# Side-chain swaps in a minibinder against a Veillonella UPF0102 protein

The site on the Veillonella UPF0102 protein HMPREF9282_01759 posed a problem of mixed chemistry. Nonpolar side chains from a helix, a loop and a strand lay beside arginines and glutamates, so a binder had to cover the greasy surface while leaving the charges access to water or a partner. All structures and binding effects described here were computed, and none was measured in an experiment.

Target sequence: MTNKELGNFGETKACEYLLHNEYEIIARNIRTRYGELDIIAKKEGVLIAVEVKTRRTGQFGLPCEAVTPLKQNHIRRSLEVYLAQYSNTEISIRFDVVEVYICNGTHHEIRHLKGCFC

Starting minibinder, 68 residues: MSAEELQQEFVYLVQEGTNEELIRLAREMARQADGDPRVKRVFKVAIYILALRYPGVSFEEMEAYLRQ

Here is the predicted structure of the unmutated complex.
């Protein structure tokens, strides 16, 4: 499985997790000049940019790799593009990370880190 | 400019423009915001985005700066 295929699988599982937990999926794979924004979700009036990190290991519970300051900036800039198009005046935003751990084939585990950065 | 045109230009400048260009457009929004609710919505987003770009500046301070 290529890194792109791994990322696509992880993103699909992250979306399933979010839907199961009553998030609304607003958009996926938003491309901007700053990069790709993986998922925009919404819950209880909060708009959430979700970065998906997928790993092949079966060791759930390892410290998650921090989203680098450069990646954080790219995510913020990409969300700015989305917000500029969005007309809702009640804007509350949050940045989350969803870690998807692929244990063997189709088995996976999820860690959802809410509000990882600003 | 109409609310729609201001929003389209804002989307463009967020991606392709300088912060100075964004500020100039947001000031144009500020001049129209009290008279048009659609412009007011776009202006509120502009305040939010510019405040994110300038750490330490509150939304109120950014709005005041844009209304000068």
């Amino acid at each position: 499985m290529t890194n792109k295929e791994l990322g696509n699988f992880g993103e699909t599982k992250a979306c399933e997790y979010l839907l199961h937990n009553e998030y609304e999926i607003i958009a996926r794979n938003i491309r901007t000049r700053y990069g790709e924004l993986d998922i925009i979700a919404k819950k209880e009036g909060v708009l959430i940019a979700v970065e998906v990190k997928t790993r092949r290991t079966g060791q759930f519970g390892l410290p998650c790799e921090a989203v680098t300051p450069l990646k954080q900036n790219h995510i913020r800039r990409s969300l700015e593009v989305y917000l500029a198009q969005y007309s809702n005046t009640e804007i509350s935003i949050r940045f989350d990370v969803v870690e998807v751990y692929i244990c063997n084939g189709t088995h996976h585990e999820i860690r959802h880190l809410k509000g990882c950065f600003c | 400019m109409s609310a729609e045109e201001l929003q389209q230009e804002f989307v463009y400048l967020v991606q392709e423009g300088t912060n100075e260009e964004l500020i100039r457009l947001a000031r144009e929004m500020a001049r129209q915001a009290d008279g048009d609710p659609r412009v007011k919505r776009v202006f509120k987003v502009a305040i939010y985005i510019l405040a994110l770009r300038y750490p330490g500046v509150s939304f109120e301070e950014m709005e005041a700066y844009l209304r000068q």

In the starting model, helix 1 of the binder lay against target E80, V81, A84 and Q85 and reached loop residues R33 and Y34. Binder helix 3 met the same target helix at R77, E80 and L83, and also covered T89, I91 and I93. Each design was made from, and compared with, the best one so far, called the reference. All swaps were in the binder.

## F10W

F10W in helix 1 reduced predicted binding. The phenylalanine had rested on target A84, whereas the tryptophan design could not be placed reliably. The larger ring may have been hard to fit so near the target helix. The starting design remained the reference.

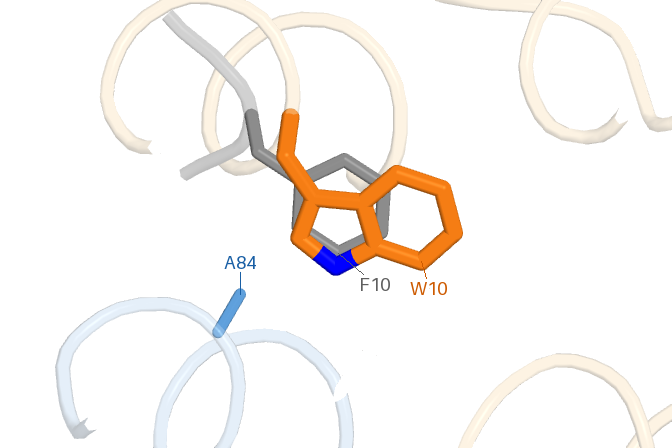
F10W beside target A84, with the old side chain in gray, the new one in orange and the target in blue. Here and below, any dashes link polar atoms that lie close in one sampled model; some don't hold up in repeat predictions, and the text doesn't count them.

## Y48L

Y48L in helix 3 greatly improved predicted binding, and this design became the reference. Leucine kept the tyrosine's contacts with target I91 and I93. Binder I49 gained target L83, while binder V14 gained target A84 and a backbone hydrogen bond to R77. Binder Q15 lost its backbone hydrogen bond to target R33, and binder R41 left target T89. A smaller, wholly nonpolar side chain probably let both helices settle more closely.

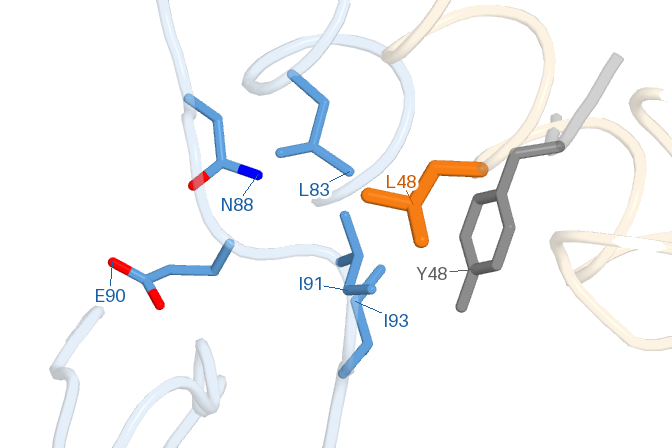
Y48L among target L83, N88, E90, I91 and I93.

## V11M + I49H

With V11M + I49H, predicted binding was sharply reduced. Binder V11 in helix 1 had touched target A84 and Q85, and binder I49 in helix 3 had touched target E80 and L83. No dependable arrangement emerged after the swaps. Either the longer methionine or the polar histidine could have disturbed the fit, and neither was kept.

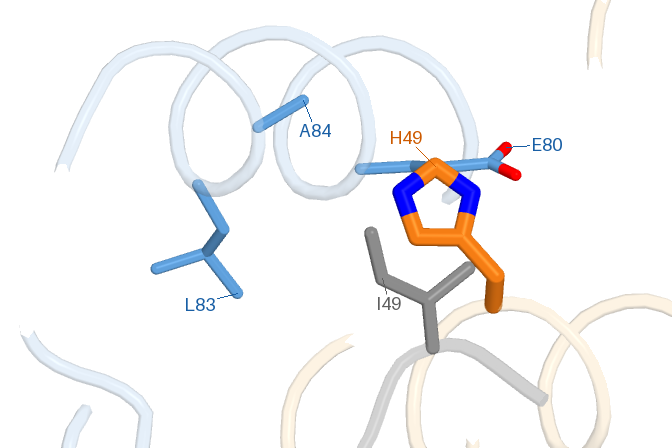
I49H near target E80, L83 and A84.

## V45R + L48H

V45R + L48H, both in helix 3, was predicted to impair binding severely. Position 45 exchanged target L83 for A84, Y86 and S87, including a hydrogen bond to the S87 backbone. Position 48 kept target I91 but exchanged I93 for E90. The new contacts apparently did not repay the loss of hydrophobic packing, so the reference stood.

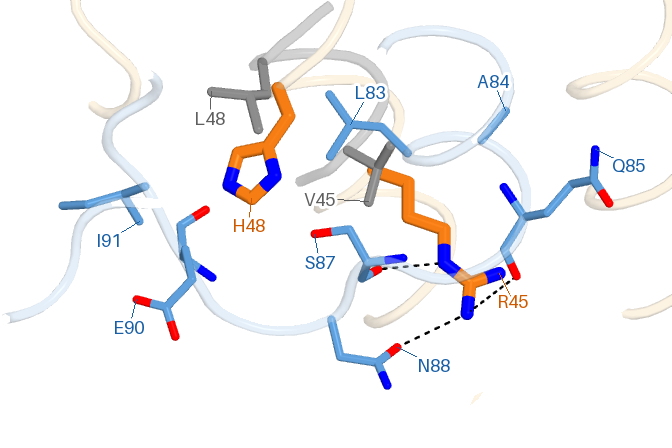
V45R + L48H with target residues including L83, A84, S87, E90 and I91.

## I49L

I49L reduced predicted binding by a wide margin and was dropped. Leucine still met target E80 but lost L83, and the backbone of binder Q15 lost a hydrogen bond to target Y34. Leucine and isoleucine are the same size and differ in where they branch, which suggested that shape mattered here beyond hydrophobicity alone.

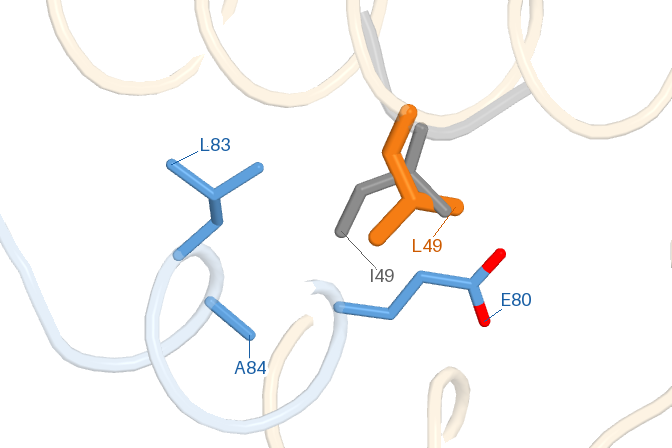
I49L next to target E80, L83 and A84.

## L52H + R53N + F59I

Predicted binding was heavily reduced by L52H + R53N + F59I. In the reference, binder L52 in helix 3 lay against target F95, its neighbor R53 formed a salt bridge with target E80 while close to target R77, and binder F59 in helix 4 covered target I91. The new complex was too uncertain to read. Neutral asparagine cannot form that salt bridge, but its share of the loss was unknown. The reference was retained.

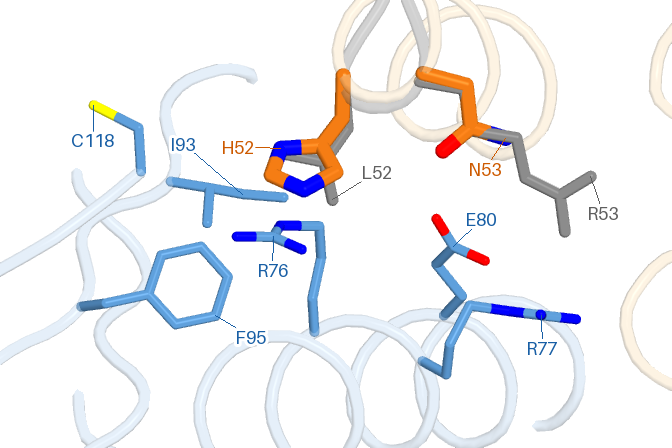
L52H + R53N laid onto the earlier design's pose, with target R76, R77, E80, I93 and F95.

## E16K

E16K in helix 1 was predicted to impair binding strongly and was set aside. The glutamate had formed a salt bridge with target R33, and lysine put a positive charge beside that arginine instead. Binder I49 also lost target L83. Turning attraction into repulsion was the likeliest cause.

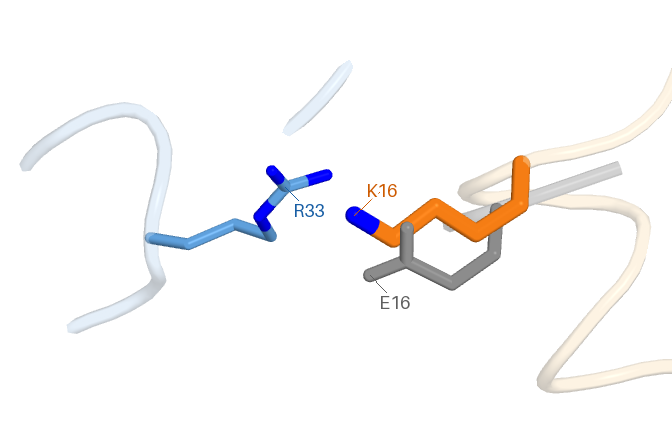
E16K beside target R33.

## F10M + E16D

Predicted binding was improved by F10M + E16D, and both swaps joined Y48L in the reference. Methionine stayed on target A84, and aspartate preserved the salt bridge with target R33. Target A84 gained contact with binder I49 and lost it with binder V14. A flexible chain in place of a ring, or a shorter acid, may have eased the fit, but this design could not separate the two.

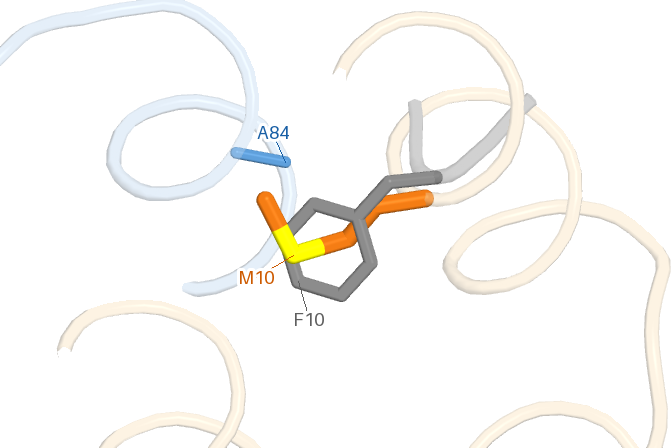
F10M against target A84.

## M10R

M10R greatly reduced predicted binding, so methionine stayed. It had lain on target A84, whereas the arginine design had no trustworthy placement. Alanine's methyl group offers nothing to offset a charge, which may have made arginine costly there.

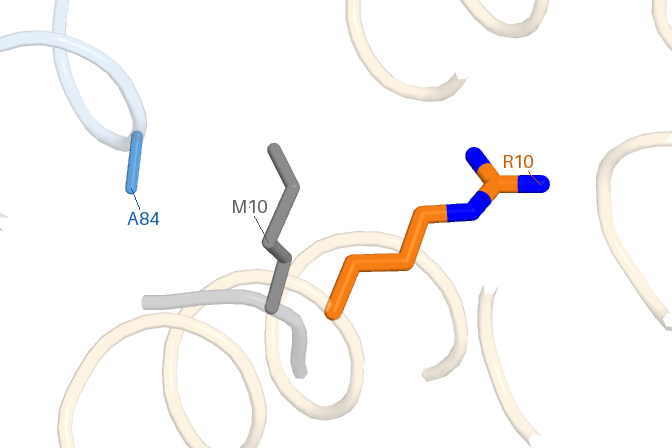
M10R overlaid on the earlier design's pose, next to target A84.

## V11Y + Q15A + K44F

V11Y + Q15A + K44F left predicted binding much reduced, and none was carried forward. Tyrosine kept the valine's contacts with target A84 and Q85. Alanine at 15 gave up target V81 and only grazed R33, Y34 and R77. In helix 3, phenylalanine at 44 settled on target I91, which lysine had merely brushed. Lost packing at 15 or excess bulk at 11 were plausible causes, though neither was isolated.

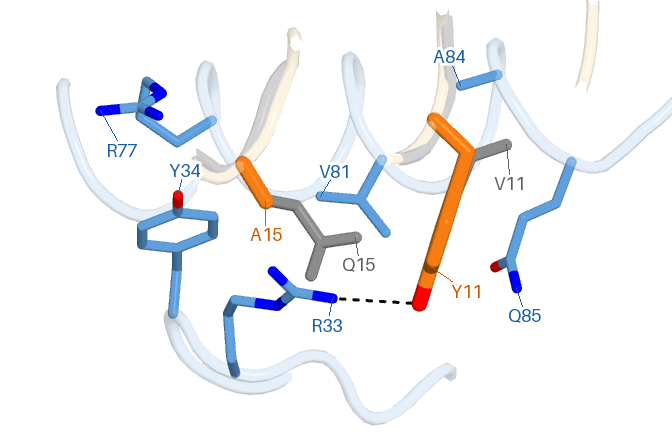
V11Y + Q15A with target R33, Y34, R77, V81, A84 and Q85.

## L48M + I49N

L48M + I49N was predicted to impair binding greatly, and the reference held. Binder L48 had covered target I91, and binder I49 had spanned target E80, L83 and A84. The altered binder found no convincing position. Polar asparagine in the middle of the interface was a likely liability, although methionine could also have contributed.

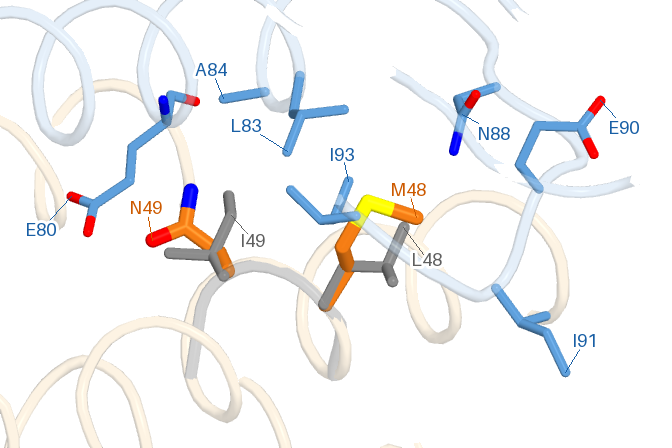
L48M + I49N superimposed on the earlier design's pose, with target E80, L83, A84, I91 and I93.

## M10L + V14L + L52K

For M10L + V14L + L52K, predicted binding was steeply reduced, and the swaps were discarded. Binder M10 had met target A84, binder V14 target E80 and V81, and binder L52 target I93 and F95. The new contacts could not be established. Lysine would be expected to suit those nonpolar strand residues poorly, and the leucines may have changed how helix 1 sat.

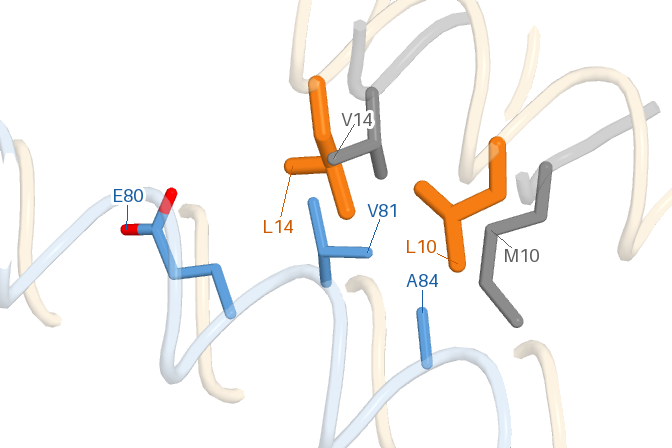
M10L + V14L near target E80, V81 and A84.

## V14I + L48M + E60K

V14I + L48M + E60K strongly reduced predicted binding and was not adopted. Position 14 kept its backbone hydrogen bond to target R77 but lost packing against E80 and V81. Position 48 shifted from target I91 to L83 and I93, and position 60 in helix 4 lost its faint touch on target I91. Together with the V14L design, this hinted at limited room at 14, although neither enlargement was tested alone.

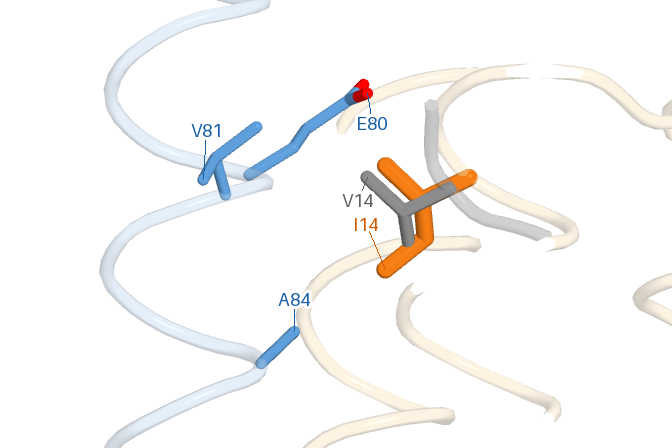
V14I with target E80, V81 and A84.

## R38Y + V45A + A51S

R38Y + V45A + A51S, all in helix 3, was predicted to improve binding and became the reference. Positions 38 and 51 had no lasting contact with the target before or after. Alanine at 45 largely withdrew from target L83, and binder L48 gained packing there. The smaller residue may have made room for the leucine, but indirect effects of the other swaps could not be excluded.

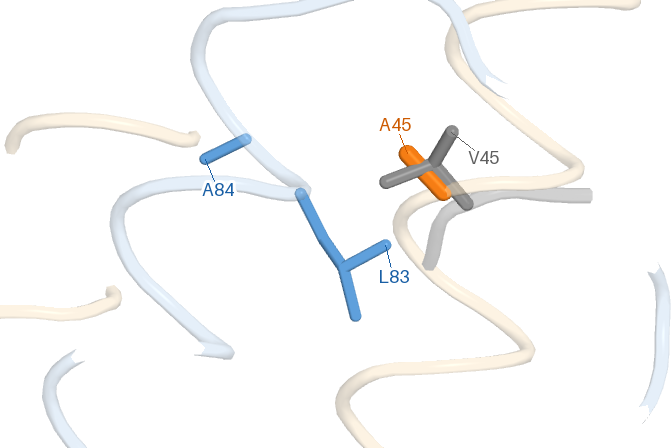
V45A beside target L83 and A84.

## F59Y

Predicted binding was essentially unchanged by F59Y, so phenylalanine stayed. Either ring rested on target I91, and the backbone of binder Q15 gained a hydrogen bond to target Y34 without evident benefit. This helix 4 position seemed to have room for a hydroxyl.

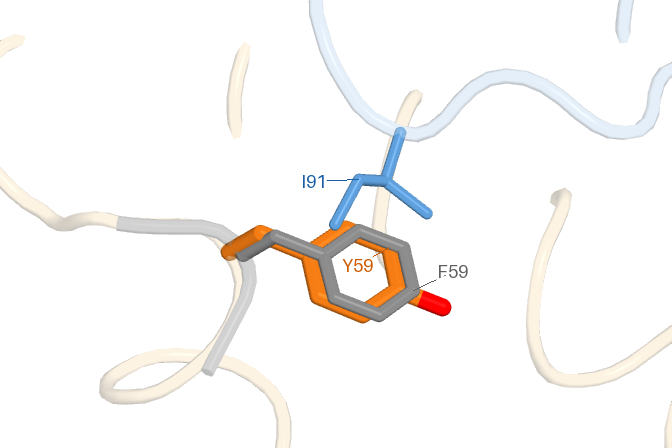
F59Y against target I91.

## D16E

D16E left predicted binding about the same, and the reference kept aspartate. Both acids formed the salt bridge with target R33. Set beside E16K, this suggested that charge mattered more than length. It also pointed to F10M as the source of the gain in F10M + E16D, though the binder had since changed elsewhere.

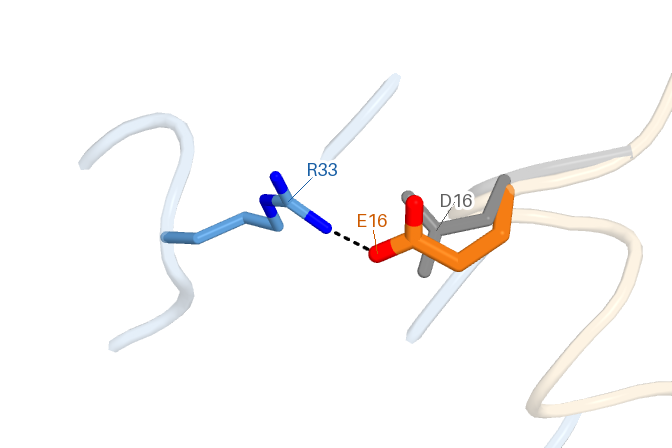
D16E next to target R33.

## K44Q + L52F + E60D

K44Q + L52F + E60D was predicted to impair binding and was not kept. In the reference, binder K44 lay along target T89 and hydrogen-bonded to its backbone, and glutamine did neither. Phenylalanine at 52 kept target F95 but traded I93 for R76 and C118. Aspartate at 60 lost a marginal contact with target I91. Release of the loop or the altered strand packing could each have explained the result.

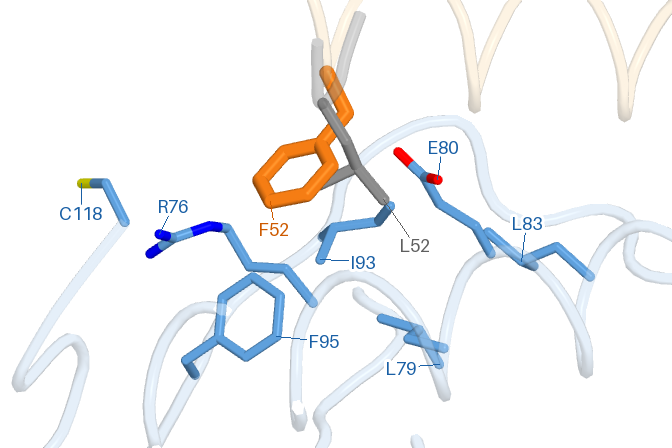
L52F among target residues including R76, I93, F95 and C118.

## I49H

On its own, I49H greatly reduced predicted binding, and isoleucine was retained. It had fitted against target E80, L83 and A84, while the histidine design gave no reliable complex. A flat, polar ring probably matched neither the shape nor the chemistry of this spot. This swap might therefore have sufficed to explain V11M + I49H, leaving the effect of V11M open.

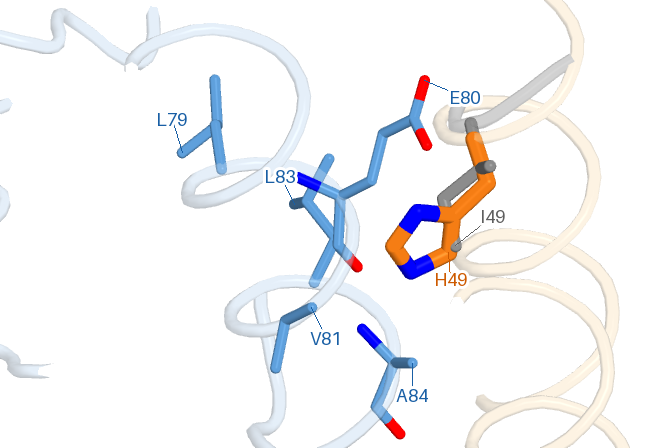
I49H laid onto the earlier design's pose, with target L79, E80, V81, L83 and A84.

## F10M + E16D + R38Y + V45A + Y48L + A51S

The best design of the series carried these six swaps. Its predicted binding was greatly improved over the start, and its interface was modelled with confidence.

Final sequence: MSAEELQQEMVYLVQDGTNEELIRLAREMARQADGDPYVKRVFKAAILILSLRYPGVSFEEMEAYLRQ

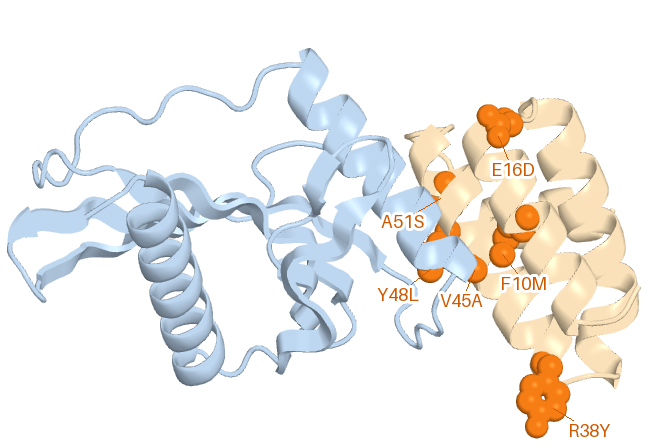
The final complex, with the target in pale blue, the binder in pale orange and the side chains that differ from the start as orange spheres.

## What the predictions favored

At the center, the predictions favored aliphatic side chains of particular shapes: leucine over tyrosine at binder 48, against target L83, I91 and I93, and isoleucine over leucine or histidine at binder 49, against target E80, L83 and A84. Binder 16 needed an acid, of either length, opposite target R33. Methionine suited binder 10 over target A84, and phenylalanine or tyrosine served at binder 59 over target I91.

Support for other positions came only from combined swaps. It favored keeping binder V11, V14 and Q15 along the target helix, binder K44 at target T89, binder L52 on target I93 and F95, and binder R53 paired with target E80, with a small residue at binder 45. Binder Q7 hydrogen-bonded to the backbone of target A84 and Q85 but was never varied.

The predictions most clearly disfavored a positive charge at binder 16, tryptophan or arginine at 10, and a changed shape at 49. More tentatively, they argued against larger residues at 11 and 14, and against polar or charged ones at 45, 48 and 52, where the binder faced the target's nonpolar patch.